Editing an antibody Fv against an archaeal archease

The target is an archease domain-containing protein from Archaea.

Target sequence: MAQPYRFLEHRADILFEAEGKDFKEALSNSALAMFSVIGKAEGKEKVKEKVKIKEKGENKEQLVVYFLSKLLSEMDTREIVFSSVKIEKLDEGKMEIEATALGENVRPKFSVKAVTFHELQVKEDKKGCTIRVLLDV

Starting Fv, with each chain numbered sequentially: VH: EVQLVQSGAEVKKPGESLKISCKGSGYTFTDYNIGWVRQMPGKGLEWMGIIDPEIGVIRYSPSFQGQVTISADKSITTAYLQWSSLKASDTAMYYCARYNFEFGKDTIHWGQGTLVTVSS VL: DIVMTQTPLSSPVTLGQPASISCRSSQSLRYRKGINFLYWLQQRPGQPPRLLIYEASNRDSGVPDRFSGSGAGTDFTLKISRVEAEDVGVYYCMQLKQIPYTFGGGTKVEIK

This is the structural model for those sequences.
């Protein structure tokens, strides 16, 4: 209950569900879940790097995977771990997203090879949104 | 002072279950991962797996996947290693270790070890 | 998996003489900015392992300066400049670059 995401049992890879009051919040929390697997980026002495990203999908499921994959790619390329993300713009009509992530140069604790479509779910109802993602490790 | 205090030595028979513990103190338990290392008599060190007690994610060495269960109870700052059915080949010293993911000193801190003896 | 190959398996040494231990990894342990995810451990008889050297070349707190680590990429060396009686034990290299984490087979240092 202290975190807006939880990790589910999976034999080989890492499976999580993230929750929010709407799709935007659940997607932000999905990113935080992925970041928490990769590292513990909260050192006060670390220089924070600001990274802007844009992504587009054909539907919400594709947007989830492409957005998380872009964040993952940026962390790998820059050799940083993100500690926060802010979705600046989410256009659900066009399925376009713009976001800013903050990261630090820390040692990664677990590798993530890919964000996958396998077991991917986006569930929305009047209580909120739940996003389920399988990370290939 | 960082301490990892493991439960005492165990003498068991094949087929019995066992759960050994590693209690951490002197640091924020959820900020670090706890791993387990096996050392068979007269042999080297073998990494078994690791748990992140903050998020509950567990990673096993392929050699130990399905052979043991790693868990933690963050409310009592304790990690566990568990067998459902011991074999004589499980006779070994088992170390827990705390992993620091910041660069620099204190990368790994070791518990004192728990000797597990499994014999008929 | 990253295989760690350690030589020699046994290093009998006269007191006060140097010892040198080699560790080779099957993949580069180098991280960006020149950091190598290579660590040296000492295990004295009857004791748990102890961290000696972190990130290939840096001594952990309380480690005497007769211990030094060097190397990069796939080839690393631990040296003891003047072996003392308390240095008897088994030395392991360890990589923390990727899971599963792996150890060298160990080198037993003993007084002859």
């Amino acid at each position: 209950m202290a975190q807006p995401y939880r990790f589910l049992e999976h034999r080989a890879d890492i499976l999580f569900e993230a929750e929010g009051k709407d799709f935007k919040e659940a997607l932000s929390n999905s990113a935080l879940a992925m970041f928490s697997v990769i590292g513990k980026a909260e050192g006060k002495e670390k220089v924070k790097e600001k990274v802007k990203i844009k992504e587009k999908g054909e539907n919400k499921e594709q947007l989830v995977v492409y957005f998380l994959s872009k964040l993952l790619s940026e962390m790998d390329t820059r050799e940083i771990v993100f500690s926060s993300v802010k979705i600046e713009k989410l256009d659900e009509g066009k399925m376009e997203i713009e976001a800013t992530a903050l990261g630090e140069n820390v040692r990664p604790k677990f590798s993530v090879k890919a964000v996958t479509f396998h077991e991917l779910q986006v569930k929305e109802d009047k209580k909120g949104c739940t996003i389920r993602v399988l990370l290939d490790v | 002072e960082v301490q990892l205090v493991q439960s005492g030595a165990e003498v068991k028979k094949p087929g019995e279950s066992l759960k050994i513990s590693c209690k951490g103190s002197g640091y924020t338990f959820t900020d670090y991962n706890i791993g387990w290392v096996r050392q068979m008599p007269g042999k080297g060190l073998e990494w078994m797996g690791i748990i992140d007690p903050e998020i509950g994610v567990i990673r096993y060495s392929p050699s130990f996947q399905g052979q043991v269960t790693i868990s933690a109870d963050k409310s009592i700052t304790t990690a566990y290693l568990q067998w459902s059915s011991l074999k004589a080949s499980d006779t070994a010293m088992y170390y827990c270790a705390r992993y620091n993911f910041e660069f620099g000193k204190d990368t790994i801190h070791w518990g004192q070890g728990t000797l597990v003896t499994v014999s008929s | 998996d990253i295989v760690m190959t350690q030589t020699p398996l046994s290093s009998p040494v006269t007191l006060g003489q140097p010892a040198s231990i080699s560790c080779r990894s099957s993949q580069s342990l180098r991280y960006r900015k020149g950091i190598n995810f290579l660590y040296w451990l000492q295990q004295r008889p009857g004791q748990p392992p102890r961290l000696l050297i972190y990130e290939a070349s840096n001594r952990d707190s309380g480690v005497p300066d007769r211990f030094s680590g060097s190397g990069a990429g796939t080839d690393f060396t631990l040296k003891i400049s003047r072996v003392e009686a308390e240095d008897v034990g088994v030395y392991y290299c360890m990589q923390l670059k990727q899971i599963p984490y792996t150890f060298g087979g160990g080198t037993k240092v003993e007084i002859k």

All structures and binding outcomes here are computed predictions, not measurements.

What does light K33T do to a CDR-L1 position where the lysine rests against target N105? The modelled interaction stays about as strong, so the starting design remains the running best. The threonine only grazes target E79, and light L96 loses its backbone hydrogen bond to target R107. The lysine's contact appears dispensable.

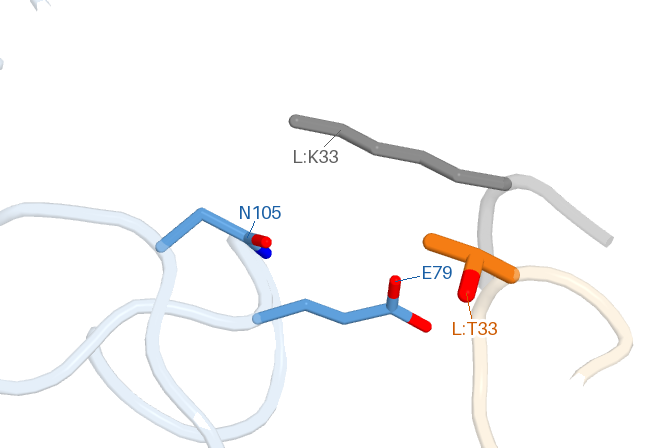
Light K33T is shown with target E79 and N105, with the old side chain in gray, the new one in orange and target residues in blue. Here and below, any dashes link polar atoms that lie close in one sampled model; the description keeps to bonds found in a majority of the models.

Light Q98, in CDR-L3, has no lasting contact with the target, so how does light Q98E fare? It ties with the running best in silico and is set aside. The glutamate finds no partner either, which probably explains the tie, although light R32 loses its backbone hydrogen bond to target E79.

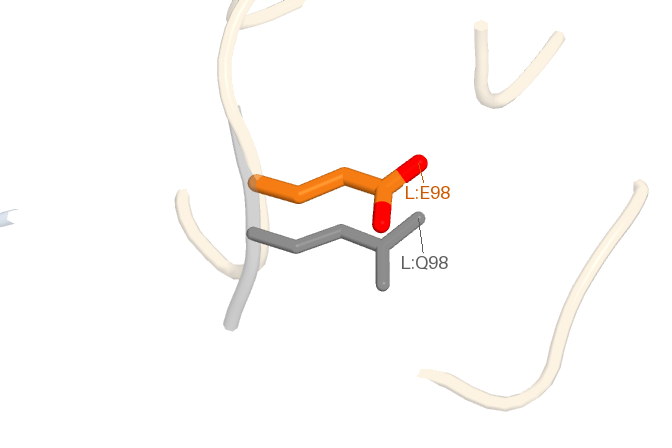
Light Q98E is shown with no target residue near enough to draw.

What follows when heavy D31E lengthens a CDR-H1 side chain that just brushes target K40? Predicted binding hardly moves, and the edit is dropped. The glutamate lies near target E42, another negative charge, so its extra reach seems to offer nothing useful.

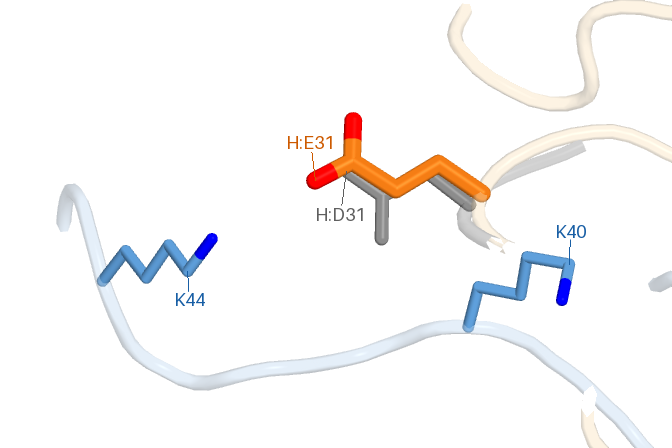
Heavy D31E appears beside target K40 and K44.

How does light K33N, another replacement for the lysine against target N105, compare with the running best? The two are about level in silico, so the lysine stays. The asparagine only skims target E79, and light R32 loses its backbone hydrogen bond to that residue. Both edits at light 33 suggest that neither length nor positive charge is needed there.

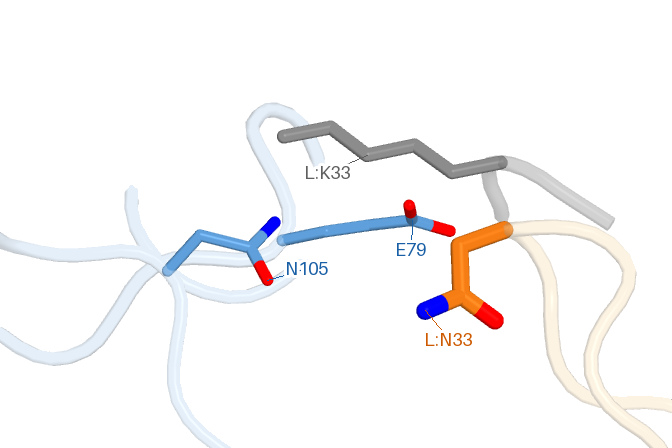
Light K33N is drawn with target E79 and N105.

What is the effect of heavy E102N, which neutralizes a CDR-H3 residue lacking any persistent target contact? The modelled interaction is essentially unchanged, and the edit is not kept. The asparagine also stays unengaged. Elsewhere, light Y39 gains a hydrogen bond to target R107 while light R32 loses its backbone bond to target E79, changes that may offset each other.

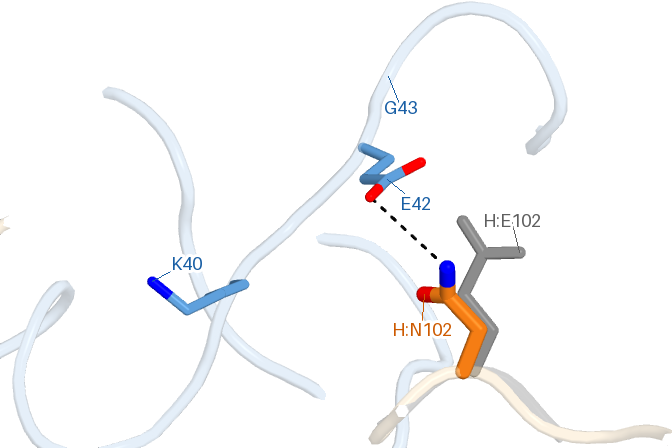
Heavy E102N is shown near target K40, E42 and G43.

Heavy F103, also in CDR-H3, lies against target V106 and R107, so what comes of heavy F103Q? The variant underperforms in silico and is discarded. The glutamine makes no stable contact, and light L96 loses its backbone hydrogen bond to target R107. A polar amide is probably a poor cover for the valine and the hydrocarbon stem of the arginine.

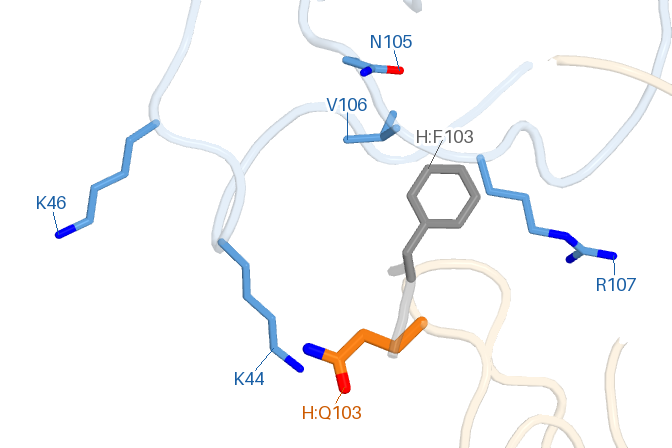
Heavy F103Q is shown with target residues including N105, V106 and R107.

What happens when light F37M replaces the CDR-L1 ring that leans on target R107? Predicted binding holds steady, and the running best is unchanged. The methionine still lies against R107, suggesting that a flexible nonpolar chain can stand in for the ring. Salt bridges appear from heavy D31 to target K40 and from light R32 to target D76, along with a backbone hydrogen bond from heavy N100 to target R107, while light R32 loses its backbone bond to target E79. The contacts do not explain why these additions bring no advantage.

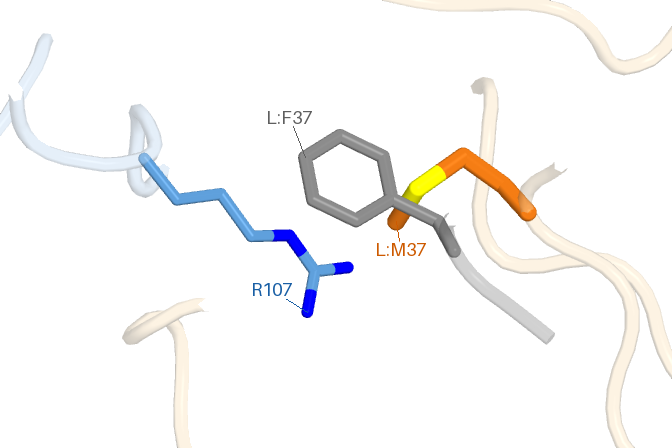
Light F37M appears next to target R107.

How does the design respond to heavy F103E, which puts an acid where the ring meets target V106 and R107? The modelled interaction gets much weaker, and the phenylalanine stays. The complex cannot be placed reliably, so no new contacts can be read. Despite the nearby arginine, a likely cause is the cost of forcing a charge into a site that prefers nonpolar packing.

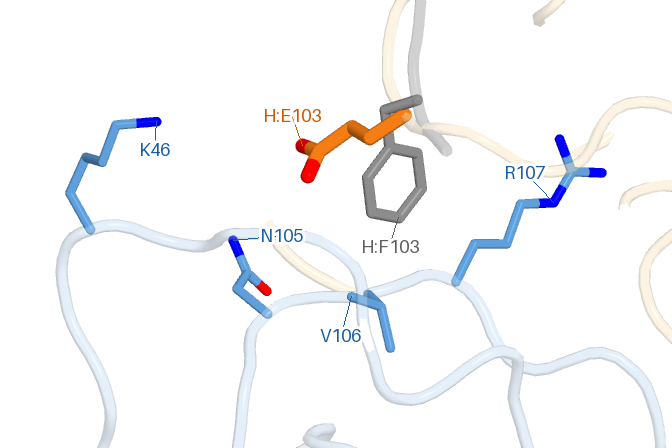
Heavy F103E is drawn with target K46, N105, V106 and R107.

In CDR-H1, heavy N33 has only glancing contact with target K40, K109 and F110, so what does heavy N33D do? It outperforms the starting design in silico and becomes the running best. The aspartate presses against target K109 and forms a salt bridge with it. This firmer engagement seems to outweigh the loss of heavy I55's contact with target V37 and light R32's backbone bond to target E79.

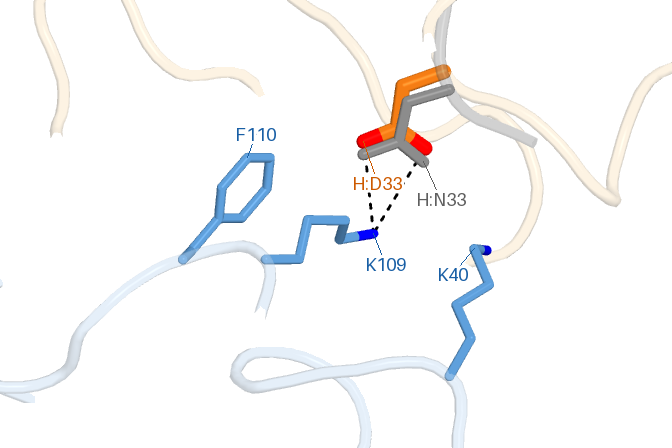
Heavy N33D is shown among target K40, K109 and F110.

What if heavy D33L now exchanges that aspartate, paired with target K109, for a nonpolar residue? The modelled interaction gets stronger, and the leucine is carried forward. It nestles against both target K109 and F110, while target R107 gains a salt bridge from heavy D106 and a hydrogen bond from light Y39. Covering the lysine's stem and the neighboring ring may be worth more than the charge pair, though the new bonds to R107 could contribute too.

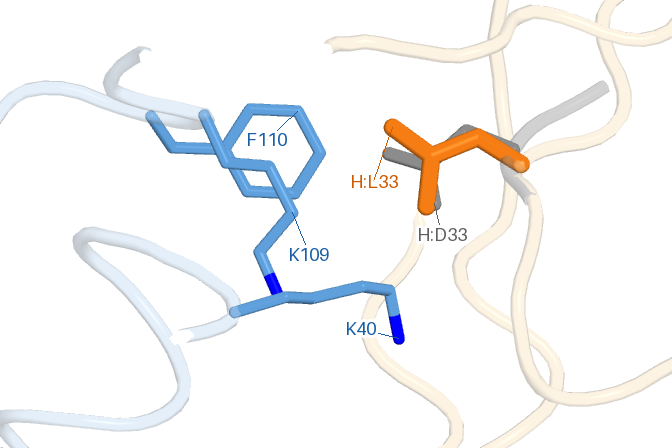
Heavy D33L appears with target K40, K109 and F110.

In the running best, light Y31 of CDR-L1 sits against target P108, so how does light Y31K turn out? This trial underperforms in silico, and the tyrosine is retained. The lysine merely grazes target S111. Heavy D31 gains a salt bridge to target K40 as heavy D52 loses its own, and heavy F101 comes away from target K109. Aromatic rings pack well on proline, and a flexible charged chain probably cannot supply that flat surface.

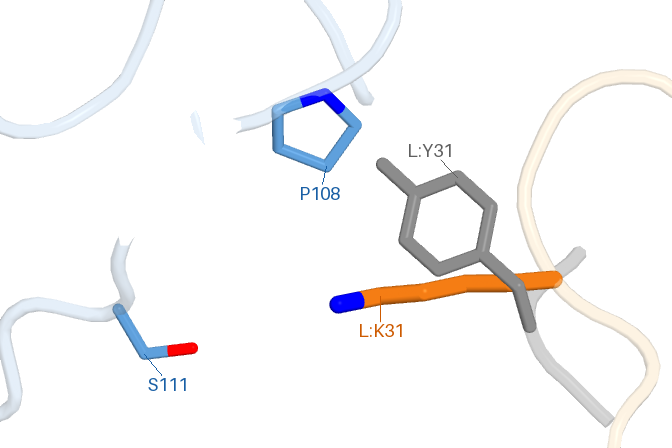
Light Y31K is drawn beside target P108 and S111.

What results from light L96T, at a CDR-L3 residue whose link to target R107 is a backbone hydrogen bond? The variant outperforms the running best in silico and takes its place, keeping heavy L33. The threonine hydrogen-bonds to R107, heavy F103 extends its contact to target N105, and light Y31 settles against target E79. A smaller polar residue plausibly suits the arginine's surroundings and lets nearby loops fit more closely.

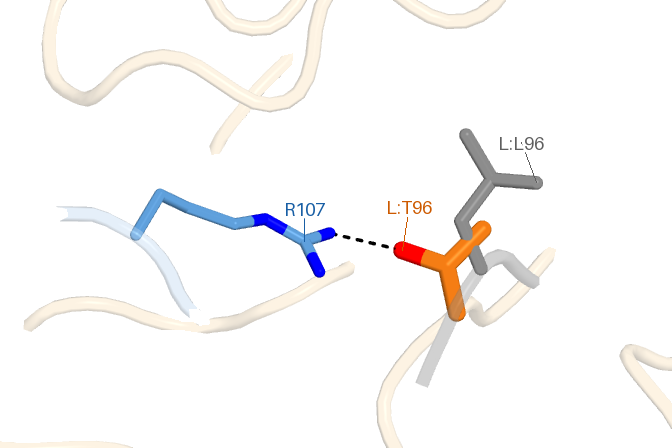
Light L96T is shown with target R107.

With heavy F103 now spanning target N105, V106 and R107, what does heavy F103L change? Predicted binding is about the same, so the edit is not adopted. The leucine covers the same residues. Target R107 gains packing from heavy D106 and a backbone hydrogen bond from light T96, but loses its bond to light Y39. Taken with the glutamine and glutamate trials, this suggests that heavy 103 needs nonpolar bulk, aromatic or not.

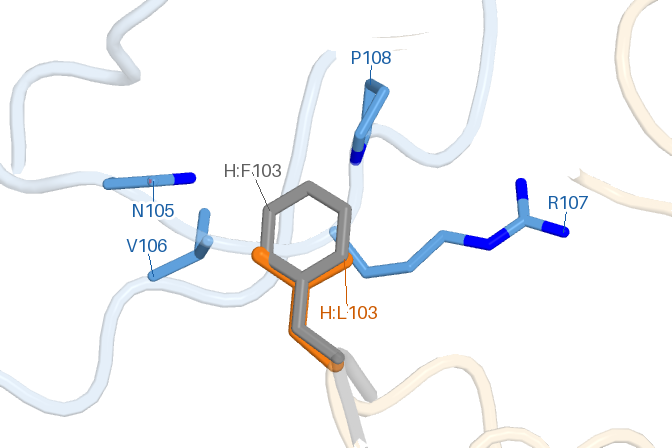
Heavy F103L appears alongside target N105, V106, R107 and P108.

How does heavy T30D fare at a CDR-H1 position that now scarcely reaches target K40? It makes no appreciable difference in silico and is left out. The aspartate's contact with K40 is just as marginal, probably too loose for the opposite charges to matter.

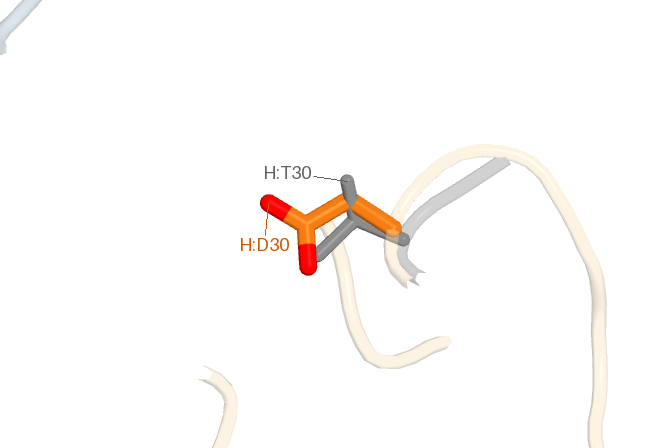
Heavy T30D is shown without target residues, as none is close enough to draw.

The overall best design is heavy N33L/light L96T, with the leucine reached by way of aspartate. It outperforms the starting design in silico by a large margin, and its interface is predicted with confidence.

Final sequence: VH: EVQLVQSGAEVKKPGESLKISCKGSGYTFTDYLIGWVRQMPGKGLEWMGIIDPEIGVIRYSPSFQGQVTISADKSITTAYLQWSSLKASDTAMYYCARYNFEFGKDTIHWGQGTLVTVSS VL: DIVMTQTPLSSPVTLGQPASISCRSSQSLRYRKGINFLYWLQQRPGQPPRLLIYEASNRDSGVPDRFSGSGAGTDFTLKISRVEAEDVGVYYCMQTKQIPYTFGGGTKVEIK

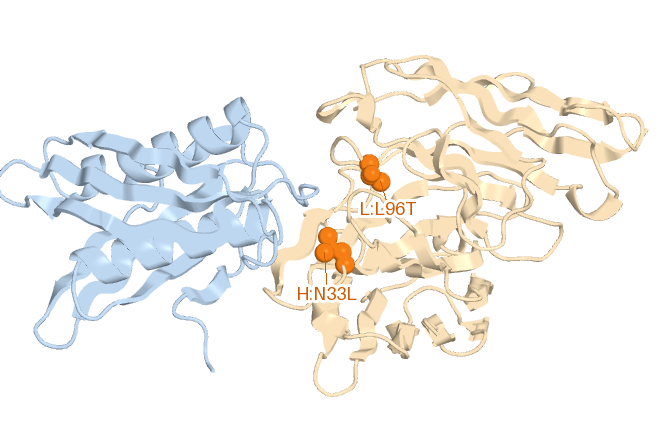
The whole final complex is shown with the target in pale blue, the binder in pale orange and the side chains that differ from the start as orange spheres.

The predictions favor a binder that wraps the target loop from N105 to F110. Target F110 is surrounded by heavy L33, I50, V57 and R59 and light I99. At heavy 33, leucine is favored over aspartate, and aspartate over asparagine. Target R107 takes packing from heavy F101, heavy F103 and light F37, a salt bridge from heavy D106, and hydrogen bonds from light Y39 and T96, with threonine favored over leucine at light 96. The acids heavy D52 and E54 pair with target K109 and K40 respectively, though no trial edits them.

The models also favor a bulky nonpolar residue at heavy 103 and tyrosine at light 31, and they accept phenylalanine or methionine at light 37. The edits tried at heavy 30, 31 and 102 and at light 33 and 98 offer no predicted gain. The choices to avoid, as modelled, put polar or charged side chains in place of rings that cover the target loop: glutamine and especially glutamate at heavy 103, and lysine at light 31.